Student: The target is a DUF1488 family protein from Sphingomonas gei, possibly just one domain of it: MTADQLEIDTRSVFDNIDARQVEFEAEVDGDDYQFAVQYSVLEALTGEAPDGDAEIKFNQMIDAVKDASLAALSRDSDREIIVVSENDLDQ

The starting binder is a nanobody: QVQLVESGGGLVQPGRSLRLSCAASGYTGSFSTMAWYRQAPGKQRELVASINRQGYTHYADSVKGRFTISRDNGKNTVYLQMNSLKPEDTAVYYCNVVLDDYWGQGTQVTVSS

Computed backbone of the complex, before any changes:
């Protein structure tokens, strides 16, 4: 799978500040999946923790977020929500 | 189709205030994260402020304490209150729907004696 095969539904993107994650729906190979990208991923990518700007950081680093999301999906494809963590940034 | 229209720019003296508005039309569903960017001649466009769907805000360090972003969910409108304006705030200000890459045409703010 490649980052070009993950299609984010931009209207589904939600900054869940209480859970410290950005949630979204995306289509991969014709199937819909729910993802949660932890704030720690966005901090690792940008050098700063989200502070009301998590969707800005998400969008700024969208290609890396897509790659990490595909990595997370490959590891835990049977979850209702695929959690993307820093471990997914290293391929 | 989504259309963003900025208004409220103008020429003002240092220390004065302006209020920018961004009216979004054609936008269906929840009002997503909106941002104000600015671009001065010869410089890269920079983030000024953003406000997400839940009302949480973020500001560039250069404007913290002077600028306030707010939203009116009933009008699909986002505002930027700019107080204590300085000559370095001179720029074209753009409204943007984050993630959907919708941009307005921009409104000029000029702060000069």
């Amino acid at each position: 799978m490649t980052a070009d095969q993950l299609e984010i539904d931009t209207r589904s993107v939600f900054d869940n500040i209480d859970a410290r994650q950005v949630e979204f729906e995306a289509e991969v190979d014709g199937d819909d999946y729910q993802f949660a990208v932890q704030y720690s991923v966005l901090e690792a990518l940008t050098g700063e923790a989200p502070d009301g700007d998590a969707e800005i950081k998400f969008n700024q680093m969208i290609d890396a977020v897509k790659d990490a999301s595909l990595a997370a999906l490959s590891r835990d494809s049977d979850r209702e929500i695929i959690v993307v963590s820093e471990n997914d940034l290293d391929q | 189709q989504v259309q963003l229209v900025e208004s409220g720019g103008g020429l003002v003296q240092p220390g004065r205030s302006l209020r920018l508005s961004c009216a979004a039309s054609g936008y269906t569903g929840s009002f997503s994260t909106m941002a104000w960017y600015r671009q001065a001649p010869g410089k890269q466009r920079e983030l000024v402020a953003s406000i997400n769907r839940q009302g949480y805000t973020h500001y560039a360090d250069s404007v913290k304490g002077r600028f306030t972003i707010s939203r009116d969910n009933g009008k699909n409108t986002v505002y930027l209150q700019m107080n204590s304006l300085k000559p370095e705030d001179t720029a074209v200000y753009y409204c943007n729907v984050v993630l959907d890459d919708y941009w307005g045409q921009g409104t000029q703010v000029t702060v000069s004696s």

How does it sit?

Tutor: Structures and changes in binding here are all predictions, never measurements. Numbering is sequential along each chain, not by an antibody scheme.

In CDR1, binder Y27 and T28 meet target R11, and binder T33 hydrogen-bonds to target E55. CDR2 lies along target V13 to I17, and its H58 hydrogen-bonds to target D53 and the backbone of target D51. In CDR3, binder V98 rests on target I56 and N59, binder L99 nestles among target T10, V13, F58 and N59, and binder D100 forms a salt bridge with target R11.

Student: Each round mutates the best binder so far, the incumbent. What does R53E/Y56K/H58Y do?

Tutor: It scores below the start, and no reliable binding arrangement emerges. Binder R53 had bonded to the backbone of target V13, and binder Y56 had covered target I17. Glutamate may be unwelcome on this acidic target, but the three mutations cannot be separated.

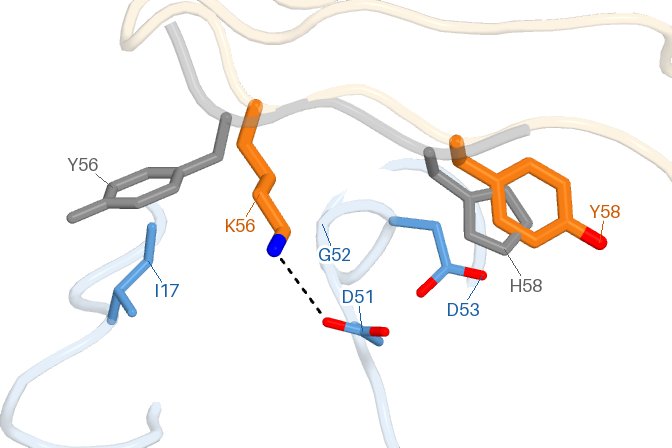
H58Y and Y56K beside target I17, D51, G52 and D53, with old side chains gray, new ones orange and target residues blue. Dashes in these pictures mark polar contacts in a single prediction; the text counts only contacts that most of the models share.

Student: And L99I/D100E?

Tutor: This comes out ahead in the prediction and becomes the incumbent. Binder I99 keeps target T10, V13 and F58, trading N59 for E55, while binder E100 gives up the bonds to target T10 and R11. Binder T33 gains a backbone hydrogen bond with target E55 and contact with target I56. Closer seating may outweigh the lost salt bridge.

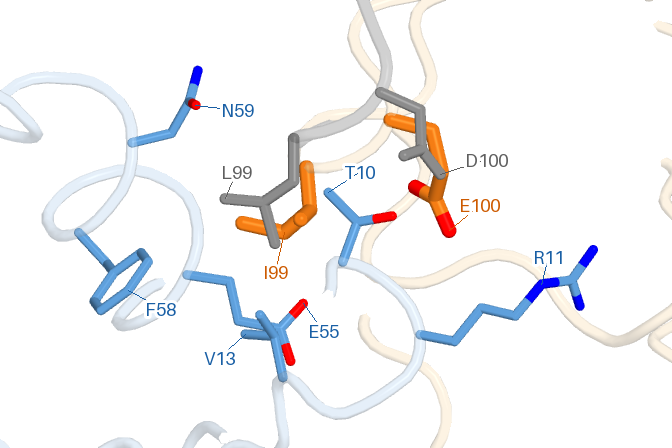
L99I and D100E with target T10, R11, V13, E55, F58 and N59.

Student: What about T33V?

Tutor: It scores about level, so the incumbent stays. Valine has threonine's shape without the hydroxyl: it still touches target E55 and I56 but loses the hydrogen bonds. Binder N52 now bonds to target E55, perhaps compensating.

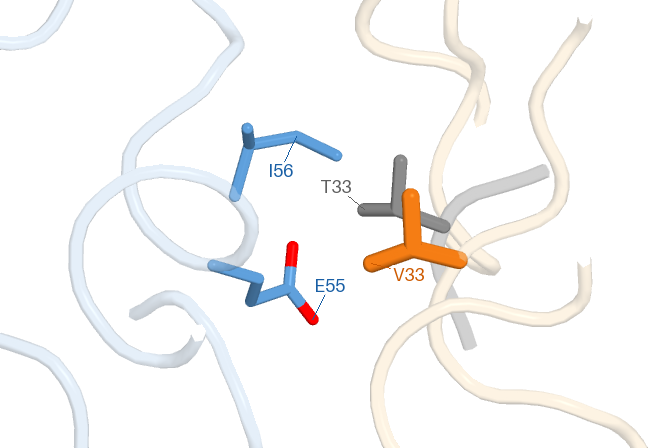
T33V with target E55 and I56.

Student: S30I/H58Y/I99L?

Tutor: That is inferior by the score. Binder position 30 makes no lasting contact either way. Binder Y58 still lies against target D53 but lacks histidine's bond to the target D51 backbone. Binder L99 trades target E55 for N59, and binder T33 loses its backbone bond.

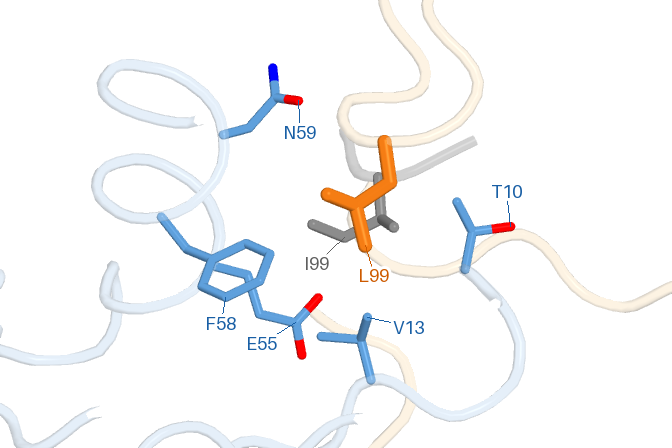
I99L with target T10, V13, E55, F58 and N59.

Student: How does Y27V/S32D/H58Y fare?

Tutor: It comes out far behind in the prediction. Binder position 27 only grazes target R11, before and after. Binder D32 puts a negative charge against target E55, which may repel it, and the bond to target D51 is again missing. Binder E100 gains a salt bridge to target R11, evidently not enough.

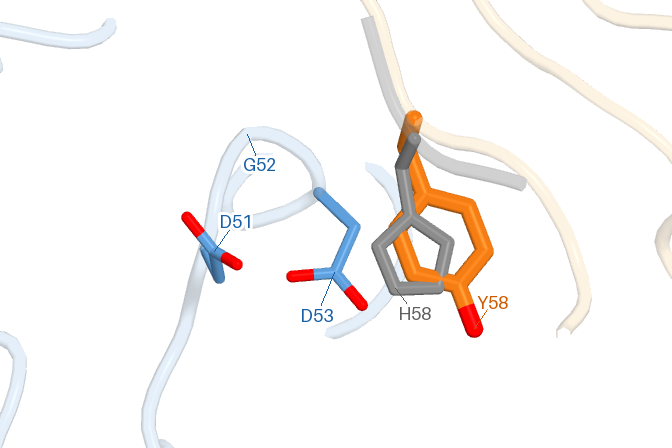
H58Y with target D51, G52 and D53.

Student: And H58Y/I99L, without S30I?

Tutor: It too scores below the incumbent, so that earlier setback does not require S30I. Binder position 58 loses its bond to target D51, and binder T33 loosens its hold on target E55 and I56, although binder R53 gains a bond to the target R11 backbone.

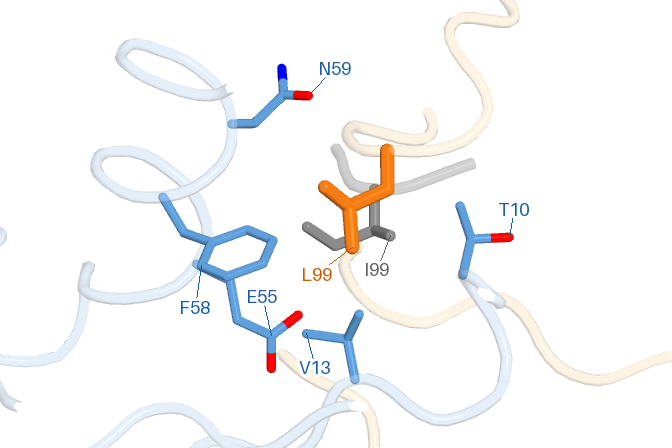
I99L with target T10, V13, E55, F58 and N59.

Student: What happens with S32D/H58Y/I99L?

Tutor: By the score it is far inferior. Only S32D distinguishes it from the previous round, so aspartate seems to add a cost. Here binder D32 brushes target R11 rather than E55, so direct repulsion cannot be the whole explanation. Binder T28 and T33 also lose their backbone bonds.

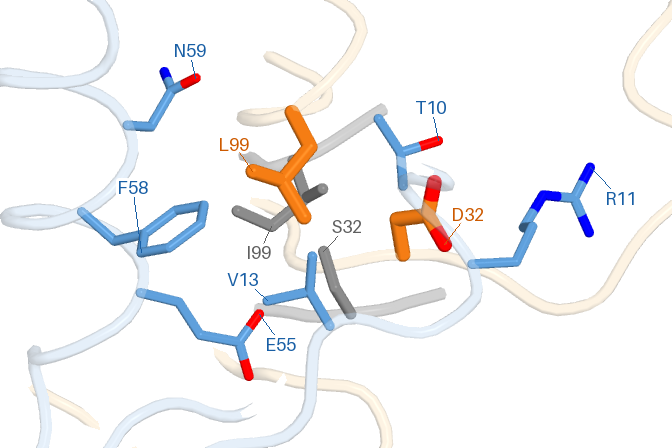
I99L and S32D with target T10, R11, V13, E55, F58 and N59.

Student: S30I by itself?

Tutor: It scores above the incumbent and replaces it, joining L99I/D100E. Neither serine nor isoleucine consistently touches the target, so contacts do not explain the gain. An effect on CDR1's shape is only a guess.

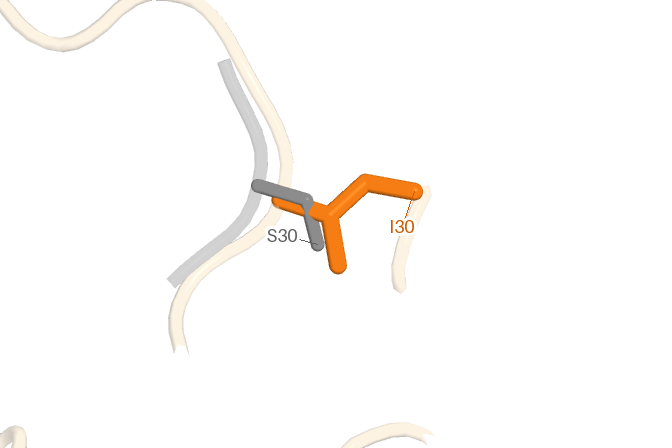
S30I, with no target residue close enough to draw.

Student: What of S32G/N52P/H58L?

Tutor: The prediction puts it far behind. Binder G32 and P52 lose the light contacts their predecessors made, and binder L58 touches target D53 but cannot hydrogen-bond to target D51. Glycine and proline might also disturb the loops.

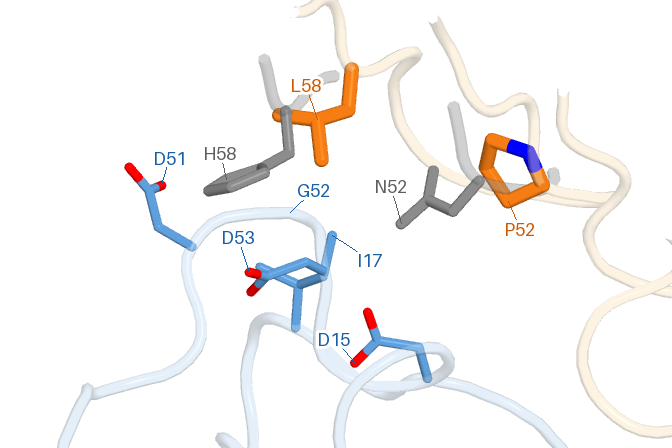
H58L and N52P with target D15, I17, D51, G52 and D53.

Student: And T33Y/I99R?

Tutor: It scores far below the incumbent, with no dependable placement on the target. Tyrosine may be too bulky where binder T33 fitted against target E55 and I56, and arginine brings charge to the greasy patch at target V13 and F58. Either could be responsible.

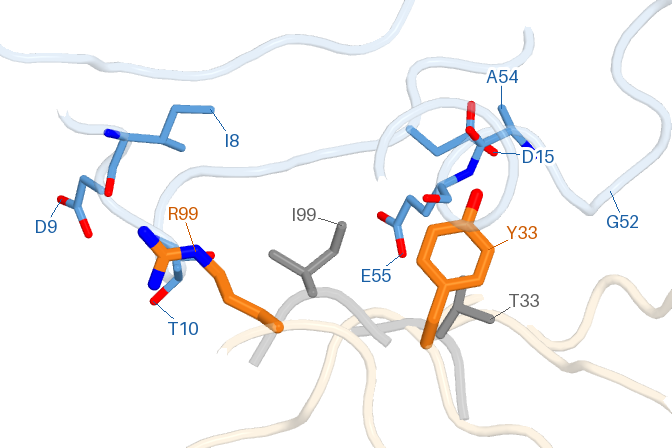
I99R and T33Y laid onto the earlier design's pose, with target I8, D9, T10, D15, G52, A54 and E55.

Student: What does H58Y do alone?

Tutor: It comes out behind in the prediction. Contact with target D53 survives, but the bond to the target D51 backbone goes, as does binder T28's bond to target R11. Histidine's ring nitrogen probably reaches a partner that tyrosine's more distant hydroxyl cannot.

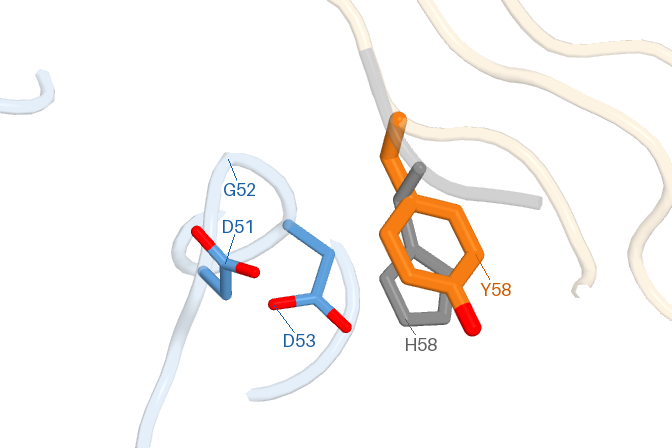
H58Y with target D51, G52 and D53.

Student: T33L/S50N/I99T?

Tutor: This variant is far inferior by the score, and its docking is uncertain. Binder positions 33 and 50 both grow beside target I56, possibly crowding it, while threonine offers target V13 and F58 less nonpolar surface than isoleucine.

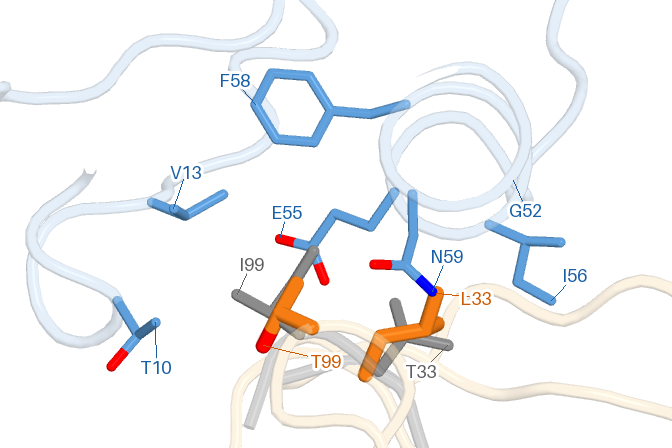
I99T and T33L laid onto the earlier design's pose, with target T10, V13, G52, E55, I56, F58 and N59.

Student: How about T28S/T33I/Q54R?

Tutor: It scores far below the incumbent, again without a trustworthy complex. Binder T28 had bonded to target R11, and binder Q54 to the target D15 backbone. A third larger residue at binder position 33 suggests limited room, though each arrives with other mutations.

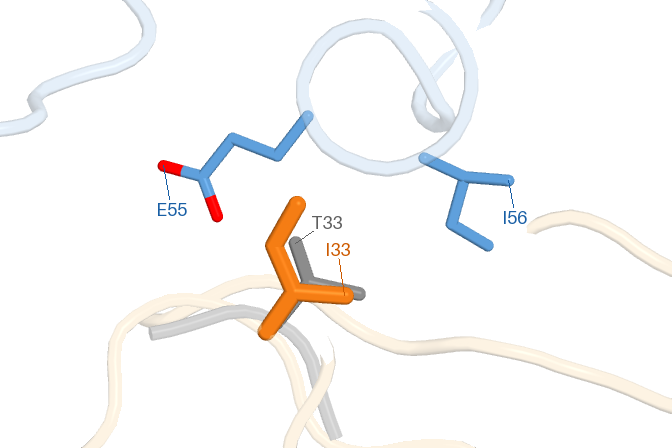
T33I laid onto the earlier design's pose, with target E55 and I56.

Student: And Y56I/H58Y?

Tutor: In the prediction it falls behind. Binder I56 touches target I17 as tyrosine did. The lost bonds, to target D51 and R11, match those of H58Y alone, so this says little against Y56I.

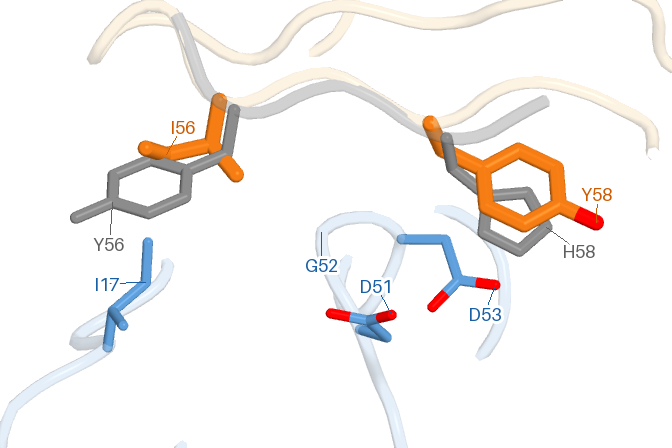
H58Y and Y56I with target I17, D51, G52 and D53.

Student: What about T33V/Y56I/I99L?

Tutor: It is superior by the score and becomes the incumbent. Binder V33 leans on target E55 while binder N52 supplies a hydrogen bond to it. Binder I56 moves from target I17 to D15 and G52, and binder L99 trades target E55 and F58 for N59. Binder R53 adds a bond to the target R11 backbone, and binder H58 keeps its own to target D51. CDR2 may be better seated, but no single mutation can take the credit.

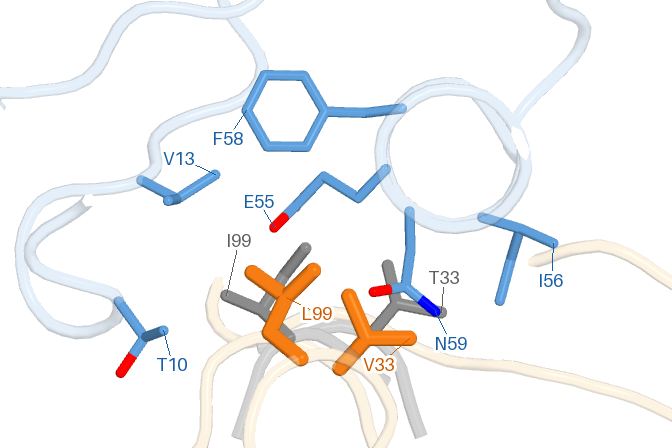
I99L and T33V with target T10, V13, E55, I56, F58 and N59.

Student: R53Q/Q54Y/H58K?

Tutor: That comes out far behind in the prediction, with no convincing fit. These three binder positions had bonded to the target backbone at R11, V13, D15 and D51. Such bonds need precise geometry, which the replacements may not reproduce.

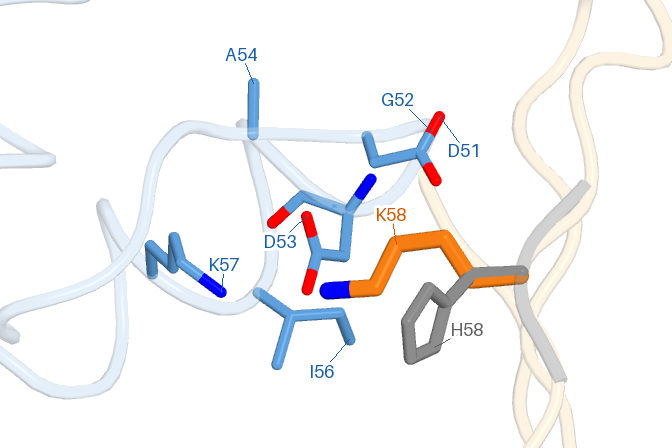
H58K laid onto the earlier design's pose, with target D51, G52, D53, A54, I56 and K57.

Student: And S32I/H58N/V98W?

Tutor: It scores far below the incumbent, and where it sits is unresolved. Isoleucine cannot make binder S32's side-chain hydrogen bond to target E55, asparagine lacks histidine's ring for resting on target G52 and D53, and tryptophan may overfill the space by target I56 and N59.

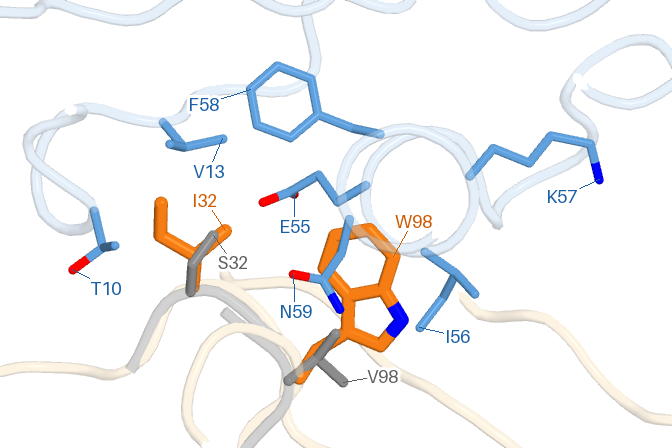
V98W and S32I laid onto the earlier design's pose, with target T10, V13, E55, I56, K57, F58 and N59.

Student: What does V98Q do?

Tutor: By the score it is far inferior. Binder Q98 keeps target I56 but loses N59, the nanobody shifts, and binder R53 loses its bond to the target V13 backbone. Compact, nonpolar valine seems to help hold the whole interface in place.

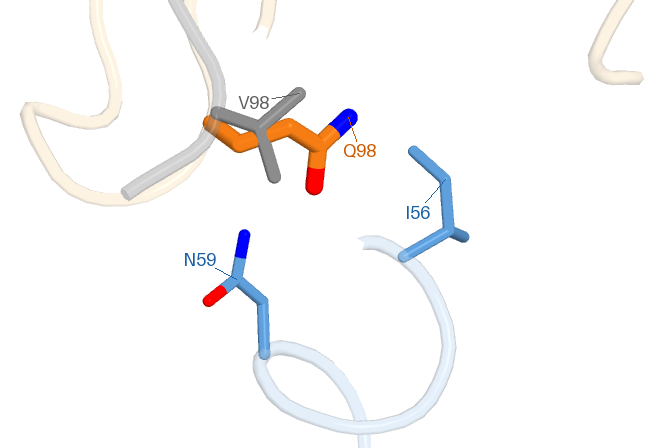
V98Q with target I56 and N59.

Student: Which design is best overall?

Tutor: The one carrying S30I/T33V/Y56I/D100E, with leucine restored at binder position 99. It scores far above the start, and its predicted interface is confident: QVQLVESGGGLVQPGRSLRLSCAASGYTGIFSVMAWYRQAPGKQRELVASINRQGITHYADSVKGRFTISRDNGKNTVYLQMNSLKPEDTAVYYCNVVLEDYWGQGTQVTVSS

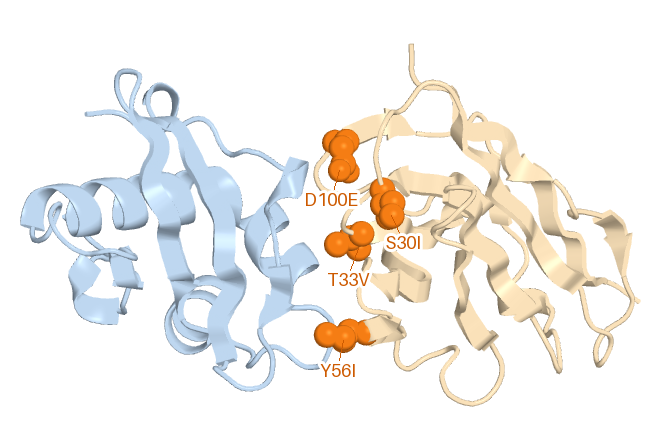
The whole final complex, target pale blue and binder pale orange, with side chains that differ from the start as orange spheres.

Student: So what does this target want from a binder?

Tutor: The predictions favor compact nonpolar side chains against its helices: binder V98 on target I56 and N59, and leucine or isoleucine at binder position 99 by target T10 and V13. Target E55 is served by threonine or valine at binder position 33, with neutral hydrogen-bonding partners at binder S32 and N52.

They also favor CDR2 bonds to the target backbone: binder H58 to D51 and, though tested only alongside other mutations, binder R53 to R11 and V13 and binder Q54 to D15. Isoleucine fits at binder position 56 and helps at 30 for unexplained reasons, while a salt bridge from position 100 appears dispensable.

On the binder, the predictions argue against tyrosine at 58, glutamine at 98 and aspartate at 32 and, less certainly, against bulk at 33 or polar side chains at 99.